# Mutating a minibinder against a Streptomyces subtilisin inhibitor domain-containing protein

The starting design, an 86-residue minibinder, laid its first helix across the strands of its target, a subtilisin inhibitor domain-containing protein from Streptomyces.

Target: MRFGSPHVGSGMNEKLETSGNKPYRLDLVCDSTDVRKVTVSLTREASKKEVDVTCAGTARKPPVRINFPAGPPVTMTVAPASGAPLGLVVWELKTLDPTNVQGCADEIVGC

Starting design: QNPFADSDALKNFRIVTRERGRERTLRVRIATLMEAMIILHRRLGLTISPDESYDPKNRSASFKLKRDDGTGTMDAPMTFLGDAAN

Predicted starting complex, target first:
Amino acid sequence: MRFGSPHVGSGMNEKLETSGNKPYRLDLVCDSTDVRKVTVSLTREASKKEVDVTCAGTARKPPVRINFPAGPPVTMTVAPASGAPLGLVVWELKTLDPTNVQGCADEIVGC
Amino acid sequence: QNPFADSDALKNFRIVTRERGRERTLRVRIATLMEAMIILHRRLGLTISPDESYDPKNRSASFKLKRDDGTGTMDAPMTFLGDAAN
């Protein structure tokens, strides 16, 4: 299981090893009252997806969930927010049981 | 067994930190590891490192924590206390 909680002011650049034989789910939360949203870029080879994650300052927030097949590494990036804002981008990467997942058709998009 | 792996339901946890031989206990109601990461940062100024260990006998996880100001690291066991009533 992989996870992290970098500060929104620092951004992140993570290489996710996704080479297993099960699909993956990436969960994302932005916990901030200083920043309204963060844009998370996911890149796998020639494919790129950008996902906007709305920030909230409350503990009750469902994550943004992105399902994708196993395959080459996914590079996950968030640009640093200027002005030293407070807050976290929180993420968790887990495998899914393929019997409980439908429609993982895309190299980086799908489930 | 990871105490967060079974459901998204709210759960009661006891987080124990030790600092200079002193033990602190924090009780939290959370559903996910992501909420734990937020609570540890907001309330204690701690960031969870990706290294963790699980003790299925005691239904607990232990995380390595780093202070946000860079002054040290510590282990913080989180023990499952039961489902929250909501």

Along that helix, binder Leu33, Met34, Met37, Ile38 and His41 covered a largely hydrophobic surface including target Phe3, Val29, Leu88 and Val90, while binder Arg42 formed a salt bridge with target Asp31. Below, residues belong to the binder unless marked as the target's. All structures and effects on binding were computationally predicted, not measured.

## Methionine 37 to threonine

Threonine at 37 ranked better than the start, making this candidate the reference, the best design so far and the basis for further mutations. The shorter helix residue still touched target Phe3 and Val90 but left Gly4 and Ser5. New packing by Arg42 and Thr47 may have compensated.

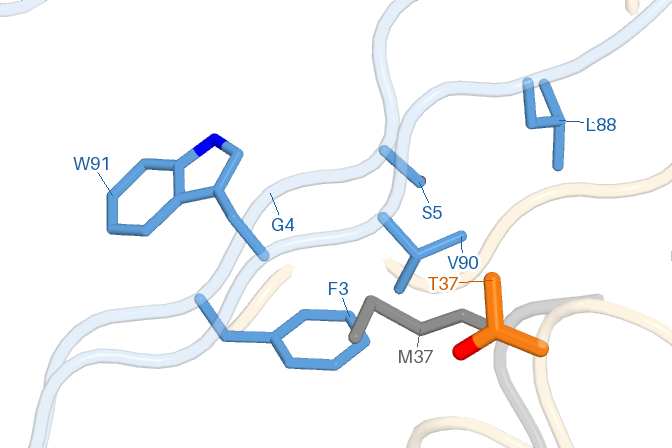
Methionine 37 (gray) to threonine (orange), with target residues including Phe3, Ser5 and Val90 in blue. In every panel, a dashed line is a polar contact in that particular model; the text follows the consensus of the predictions, so the two can differ.

## Glutamate 35 to leucine

With leucine at 35, the candidate was predicted to bind far worse and could not be placed reliably. The helix glutamate had only grazed target Ala59 and Arg60. Its charge may have suited that arginine, but such light contact hardly explains the loss.

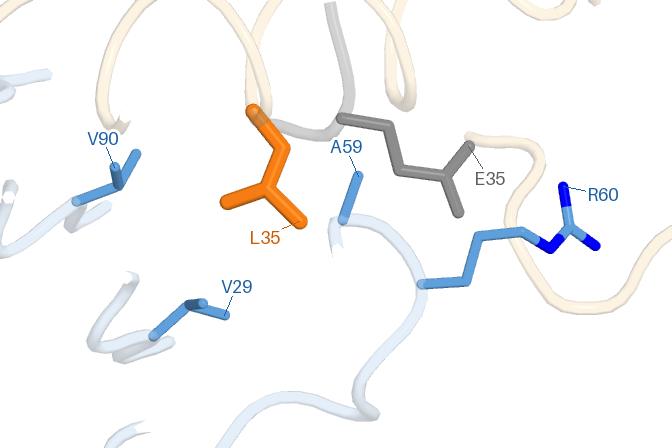
Glutamate 35 to leucine, overlaid on the reference pose near target Ala59 and Arg60.

## Aspartate 6 to asparagine, arginine 42 to glutamine

These two amides underperformed the reference in silico. Gln42 hydrogen-bonded to target Asp31 but lacked arginine's salt bridge and contacts with target Gly57 and Thr58. That seems the likelier cause, since loop position 6 had no stable contact either way.

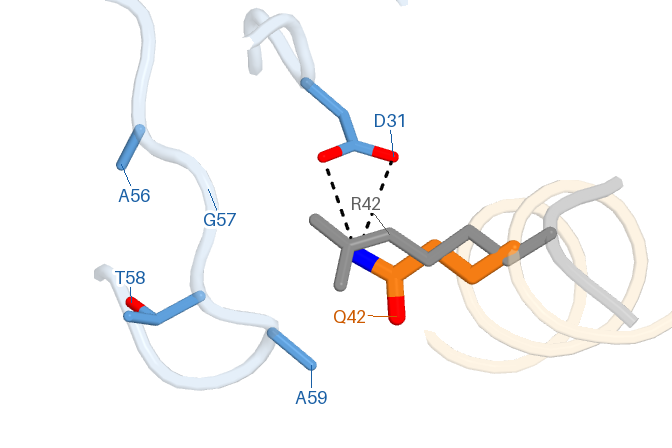
Arginine 42 to glutamine beside target Asp31, Gly57 and Thr58.

## Histidine 41 to methionine, arginine 42 to lysine

Mutating these helix neighbours ranked far worse, leaving the binding mode uncertain. His41 had rested on target Leu88. Lysine preserves arginine's charge but not its branched hydrogen-bonding group, though either mutation could have been responsible.

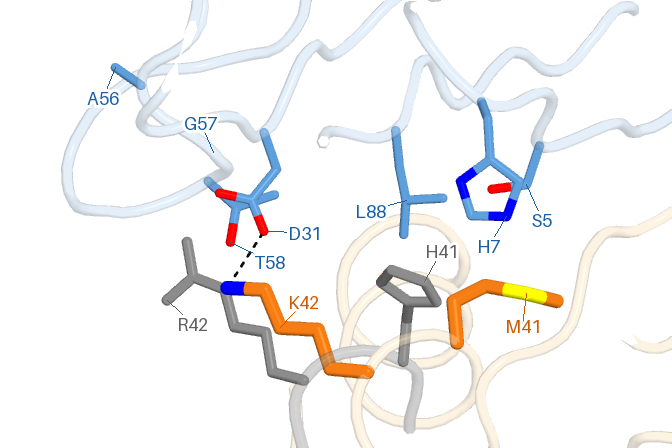
Histidine 41 to methionine and arginine 42 to lysine, with target Asp31 and Leu88.

## Methionine 34 to arginine, arginine 42 to methionine

This exchange was expected to reduce affinity sharply, and no dependable complex emerged. It put a charge where Met34 had nestled against target Leu28, Val29 and Val90, and removed the partner of target Asp31. Both were plausibly costly.

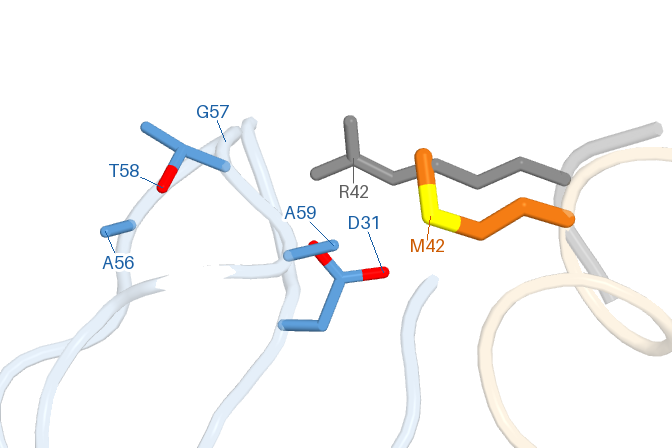
Arginine 42 to methionine, overlaid on the reference pose near target Asp31 and Gly57.

## Leucine 10 to glycine, methionine 34 to leucine

Together, Gly10 and Leu34 were predicted to be deleterious. Loop position 10 lost its faint contact with target Arg60, Leu34 traded target Leu28 for Pro63 and Trp91, and the binder shifted. Branched leucine may have fitted less easily than flexible methionine, or glycine may have loosened the loop.

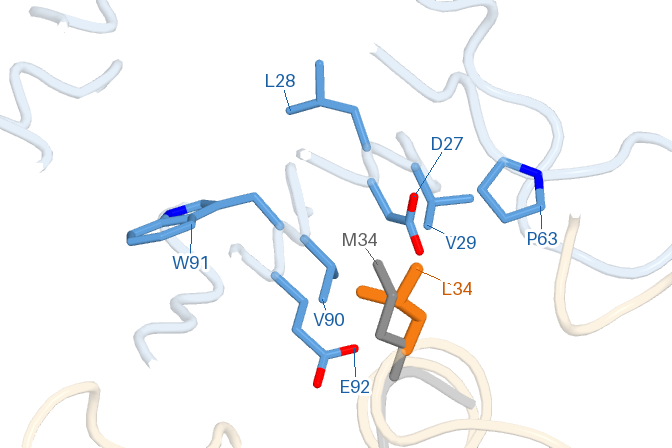
Methionine 34 to leucine among target Leu28, Val29, Pro63 and Trp91.

## Serine 49 to glycine, glutamate 52 to asparagine

These loop mutations outperformed the reference in silico and were carried forward. Neither original residue had steadily engaged the target, and afterwards only Gly49 brushed target Phe3. The benefit may have been indirect: Thr37 gained a hydrogen bond to target Ser5, and Ile38 reached target Val90.

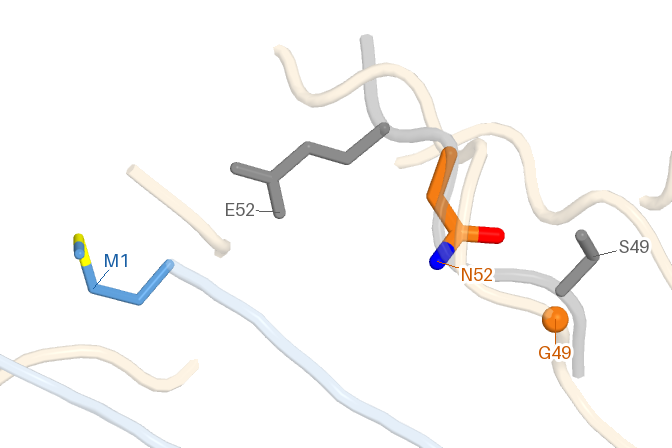
Serine 49 to glycine and glutamate 52 to asparagine, with target Met1.

## Histidine 41 to asparagine, alanine 61 to valine

The candidate with Asn41 and Val61 ranked far worse. Asn41 kept histidine's contact with target Leu88 but lost target His7, while strand position 61 made no lasting contact. The hydrogen bond from Thr37 to target Ser5 also disappeared, but neither mutation could be singled out.

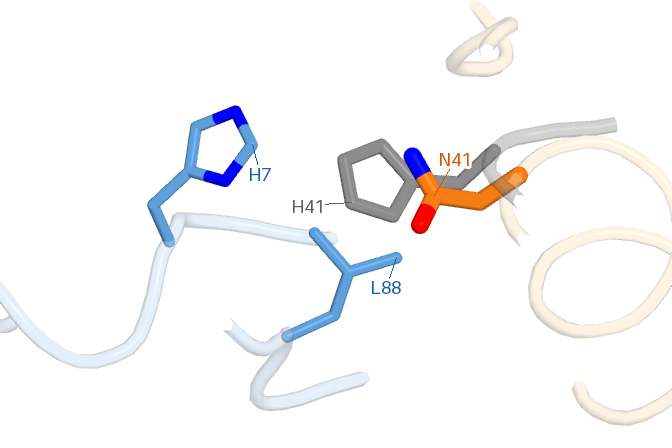
Histidine 41 to asparagine beside target His7 and Leu88.

## Threonine 37 to methionine, isoleucine 48 to valine

Restoring Met37 alongside Val48 was predicted to be beneficial, giving a new reference. Methionine again covered target Gly4 and Ser5. Strand residue Val48 added packing against target Gly4 and a backbone-to-backbone hydrogen bond with target Ser5, suggesting that a smaller side chain let the chains approach. Asp6 also gained salt bridges.

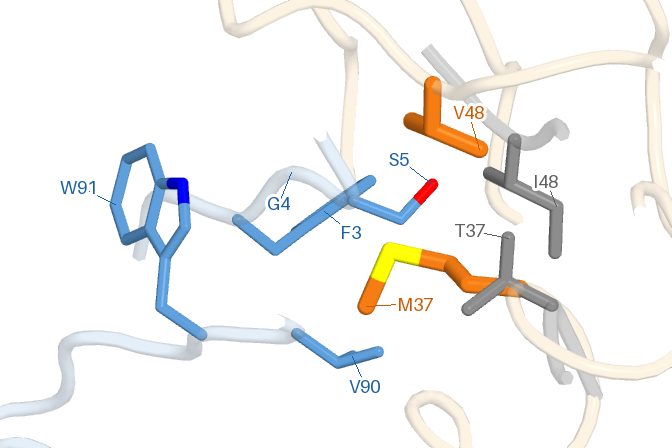
Threonine 37 to methionine and isoleucine 48 to valine, along target Phe3, Gly4 and Ser5.

## Aspartate 6 to tyrosine, glutamate 35 to glutamine

Replacing both acids was expected to reduce affinity. Asp6 had paired with target Arg25, Arg65 and Lys94, and Glu35 with target Arg60. Tyrosine merely leaned on target Arg25 and glutamine scarcely reached target Arg60, so lost charge pairing probably mattered.

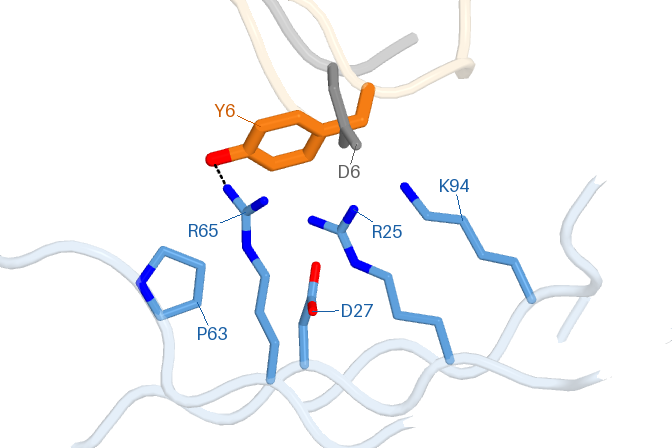
Aspartate 6 to tyrosine near target Arg25, Arg65 and Lys94.

## Leucine 33 to methionine, glutamate 35 to tryptophan

Met33 with Trp35 underperformed in silico. Position 33 stayed against target Phe3, whereas tryptophan replaced the salt bridge to target Arg60 with packing alone. Bulk may have been a poor substitute for charge.

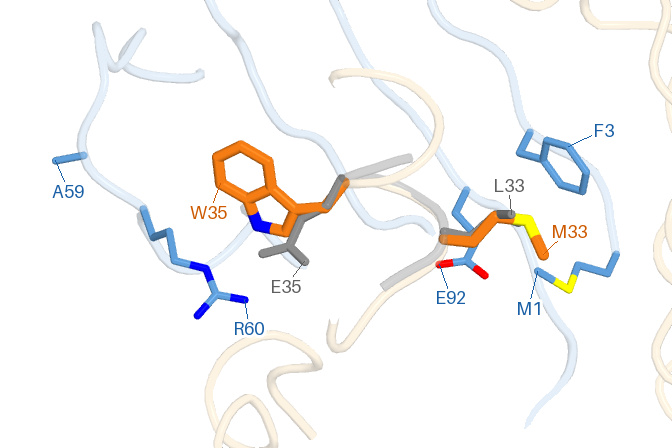
Leucine 33 to methionine and glutamate 35 to tryptophan, with target Phe3 and Arg60.

## Arginine 42 to tryptophan, tyrosine 54 to glutamate

The Trp42 and Glu54 candidate was predicted to bind worse. Tryptophan hydrogen-bonded to target Asp31, but the salt bridge and the bond to the backbone of target Gly57 were gone. Strand residue Glu54 still touched target Met1, although a charge probably suited that nonpolar neighbour less than a ring.

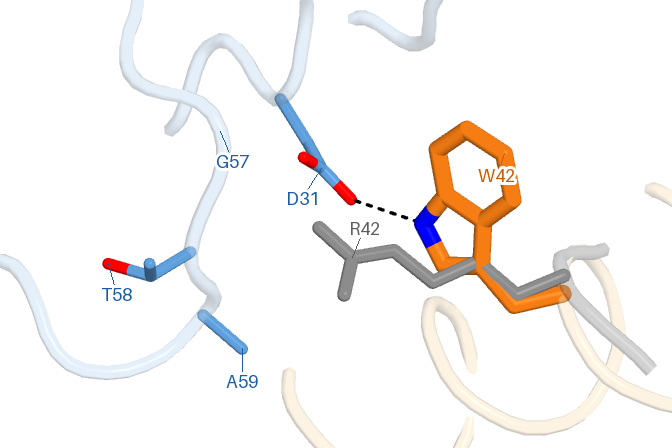
Arginine 42 to tryptophan beside target Asp31 and Gly57.

## Alanine 61 to valine

Alone, valine at 61 ranked better and joined the reference. It reached target Phe3, which alanine had not, plausibly filling space beside the ring. That contact had been absent when valine accompanied Asn41 in an earlier background.

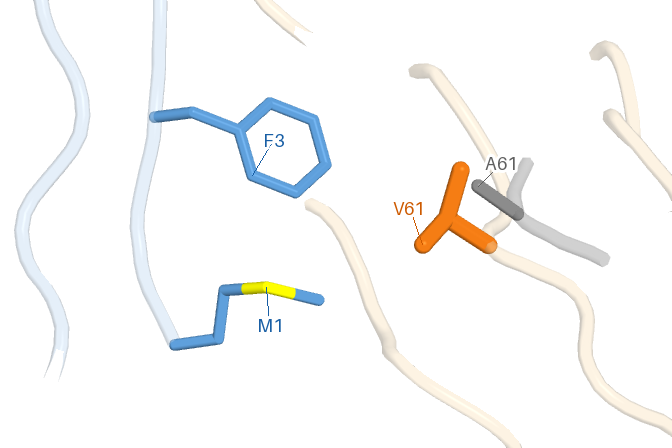
Alanine 61 to valine near target Met1 and Phe3.

## Valine 48 to isoleucine, asparagine 52 to lysine

Ile48 with Lys52 was predicted to be strongly deleterious. Both touched target Phe3, but position 48 lost its backbone hydrogen bonds to target Ser5, and position 52 lost the bond asparagine had by then formed to the backbone of target Phe3. Packing alone apparently could not replace them.

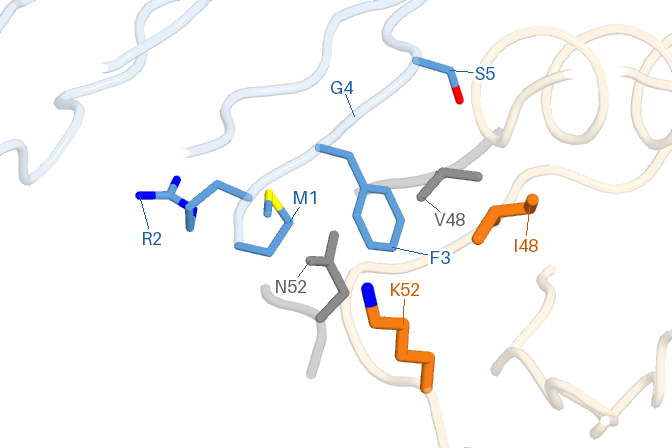
Valine 48 to isoleucine and asparagine 52 to lysine, along target Met1 through Ser5.

## Phenylalanine 4 to leucine

Leucine at loop position 4 ranked worse. Phenylalanine had lain against target Met1, and the smaller leucine held no contact, perhaps for lack of reach.

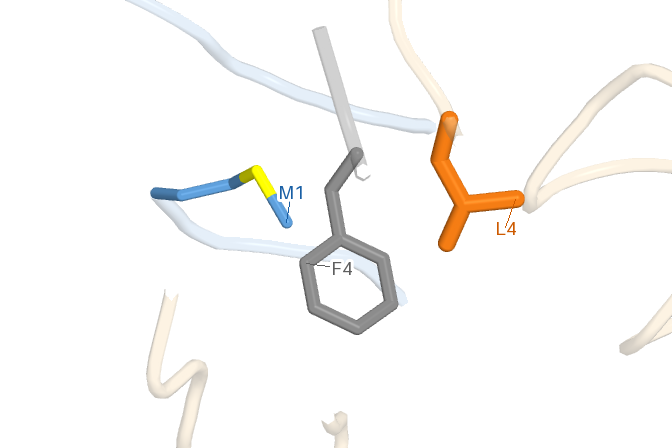
Phenylalanine 4 to leucine, with target Met1.

## Valine 61 to lysine

Lysine at 61 was expected to reduce affinity greatly. It still met target Phe3, but Tyr54 lost target Met1. The likely penalty was placing a charge in hydrophobic surroundings.

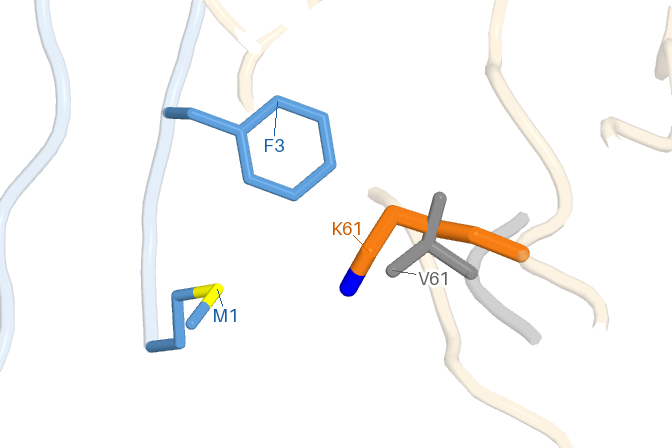
Valine 61 to lysine near target Met1 and Phe3.

## Threonine 17 to isoleucine, histidine 41 to asparagine

Ile17 with Asn41 outperformed the reference in silico, and both were kept. Strand position 17 had no stable target contact before or after. Asn41 retained target Leu88 and again lost target His7, but this time Asp68 picked up that histidine, and Leu33 reached target Met1. These gains may have compensated, though neither mutation was tested alone.

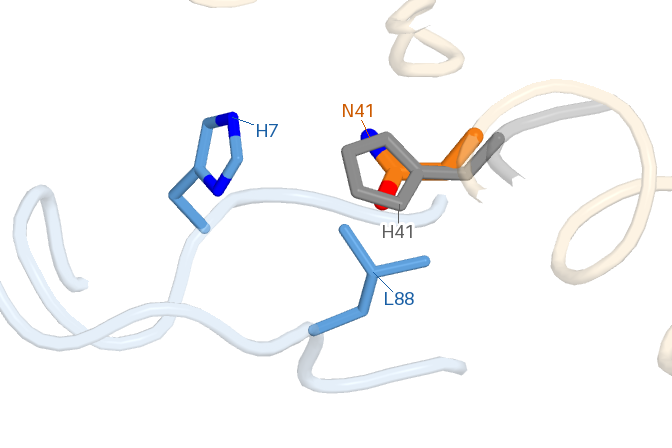
Histidine 41 to asparagine, with target His7 and Leu88.

## The resulting design and the target's preferences

That last candidate was the best overall and ranked far better than the start, with a confidently predicted interface.

Final design: QNPFADSDALKNFRIVIRERGRERTLRVRIATLMEAMIILNRRLGLTVGPDNSYDPKNRSVSFKLKRDDGTGTMDAPMTFLGDAAN

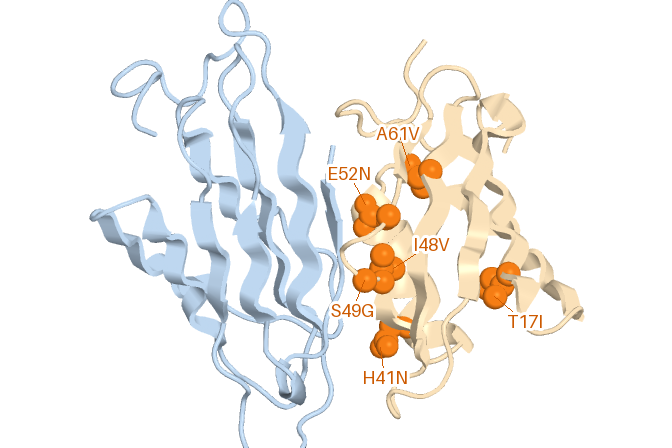
The final complex, with the target pale blue, the binder pale orange and side chains differing from the start as orange spheres.

The predictions favored a hydrophobic helix face of Leu33, Met34, Met37 and Ile38 over target Phe3, Val29 and Val90, with Val61 also against target Phe3 and aromatic residues at 4 and 54. They favored compact Val48 and polar Asn52, which hydrogen-bonded along the target's N-terminal stretch. Around this core they preferred complementary charges: Asp6 for target Arg25 and Lys94, Glu35 for target Arg60, and Arg42 for target Asp31.

The mutations to avoid, by these rankings, were those that replaced these charged residues, put a charge at 34 or 61, or gave up the hydrogen bonds at 48 and 52, although much of this evidence came from paired mutations. Preferences at 37 and 41 appeared to depend on the rest of the binder.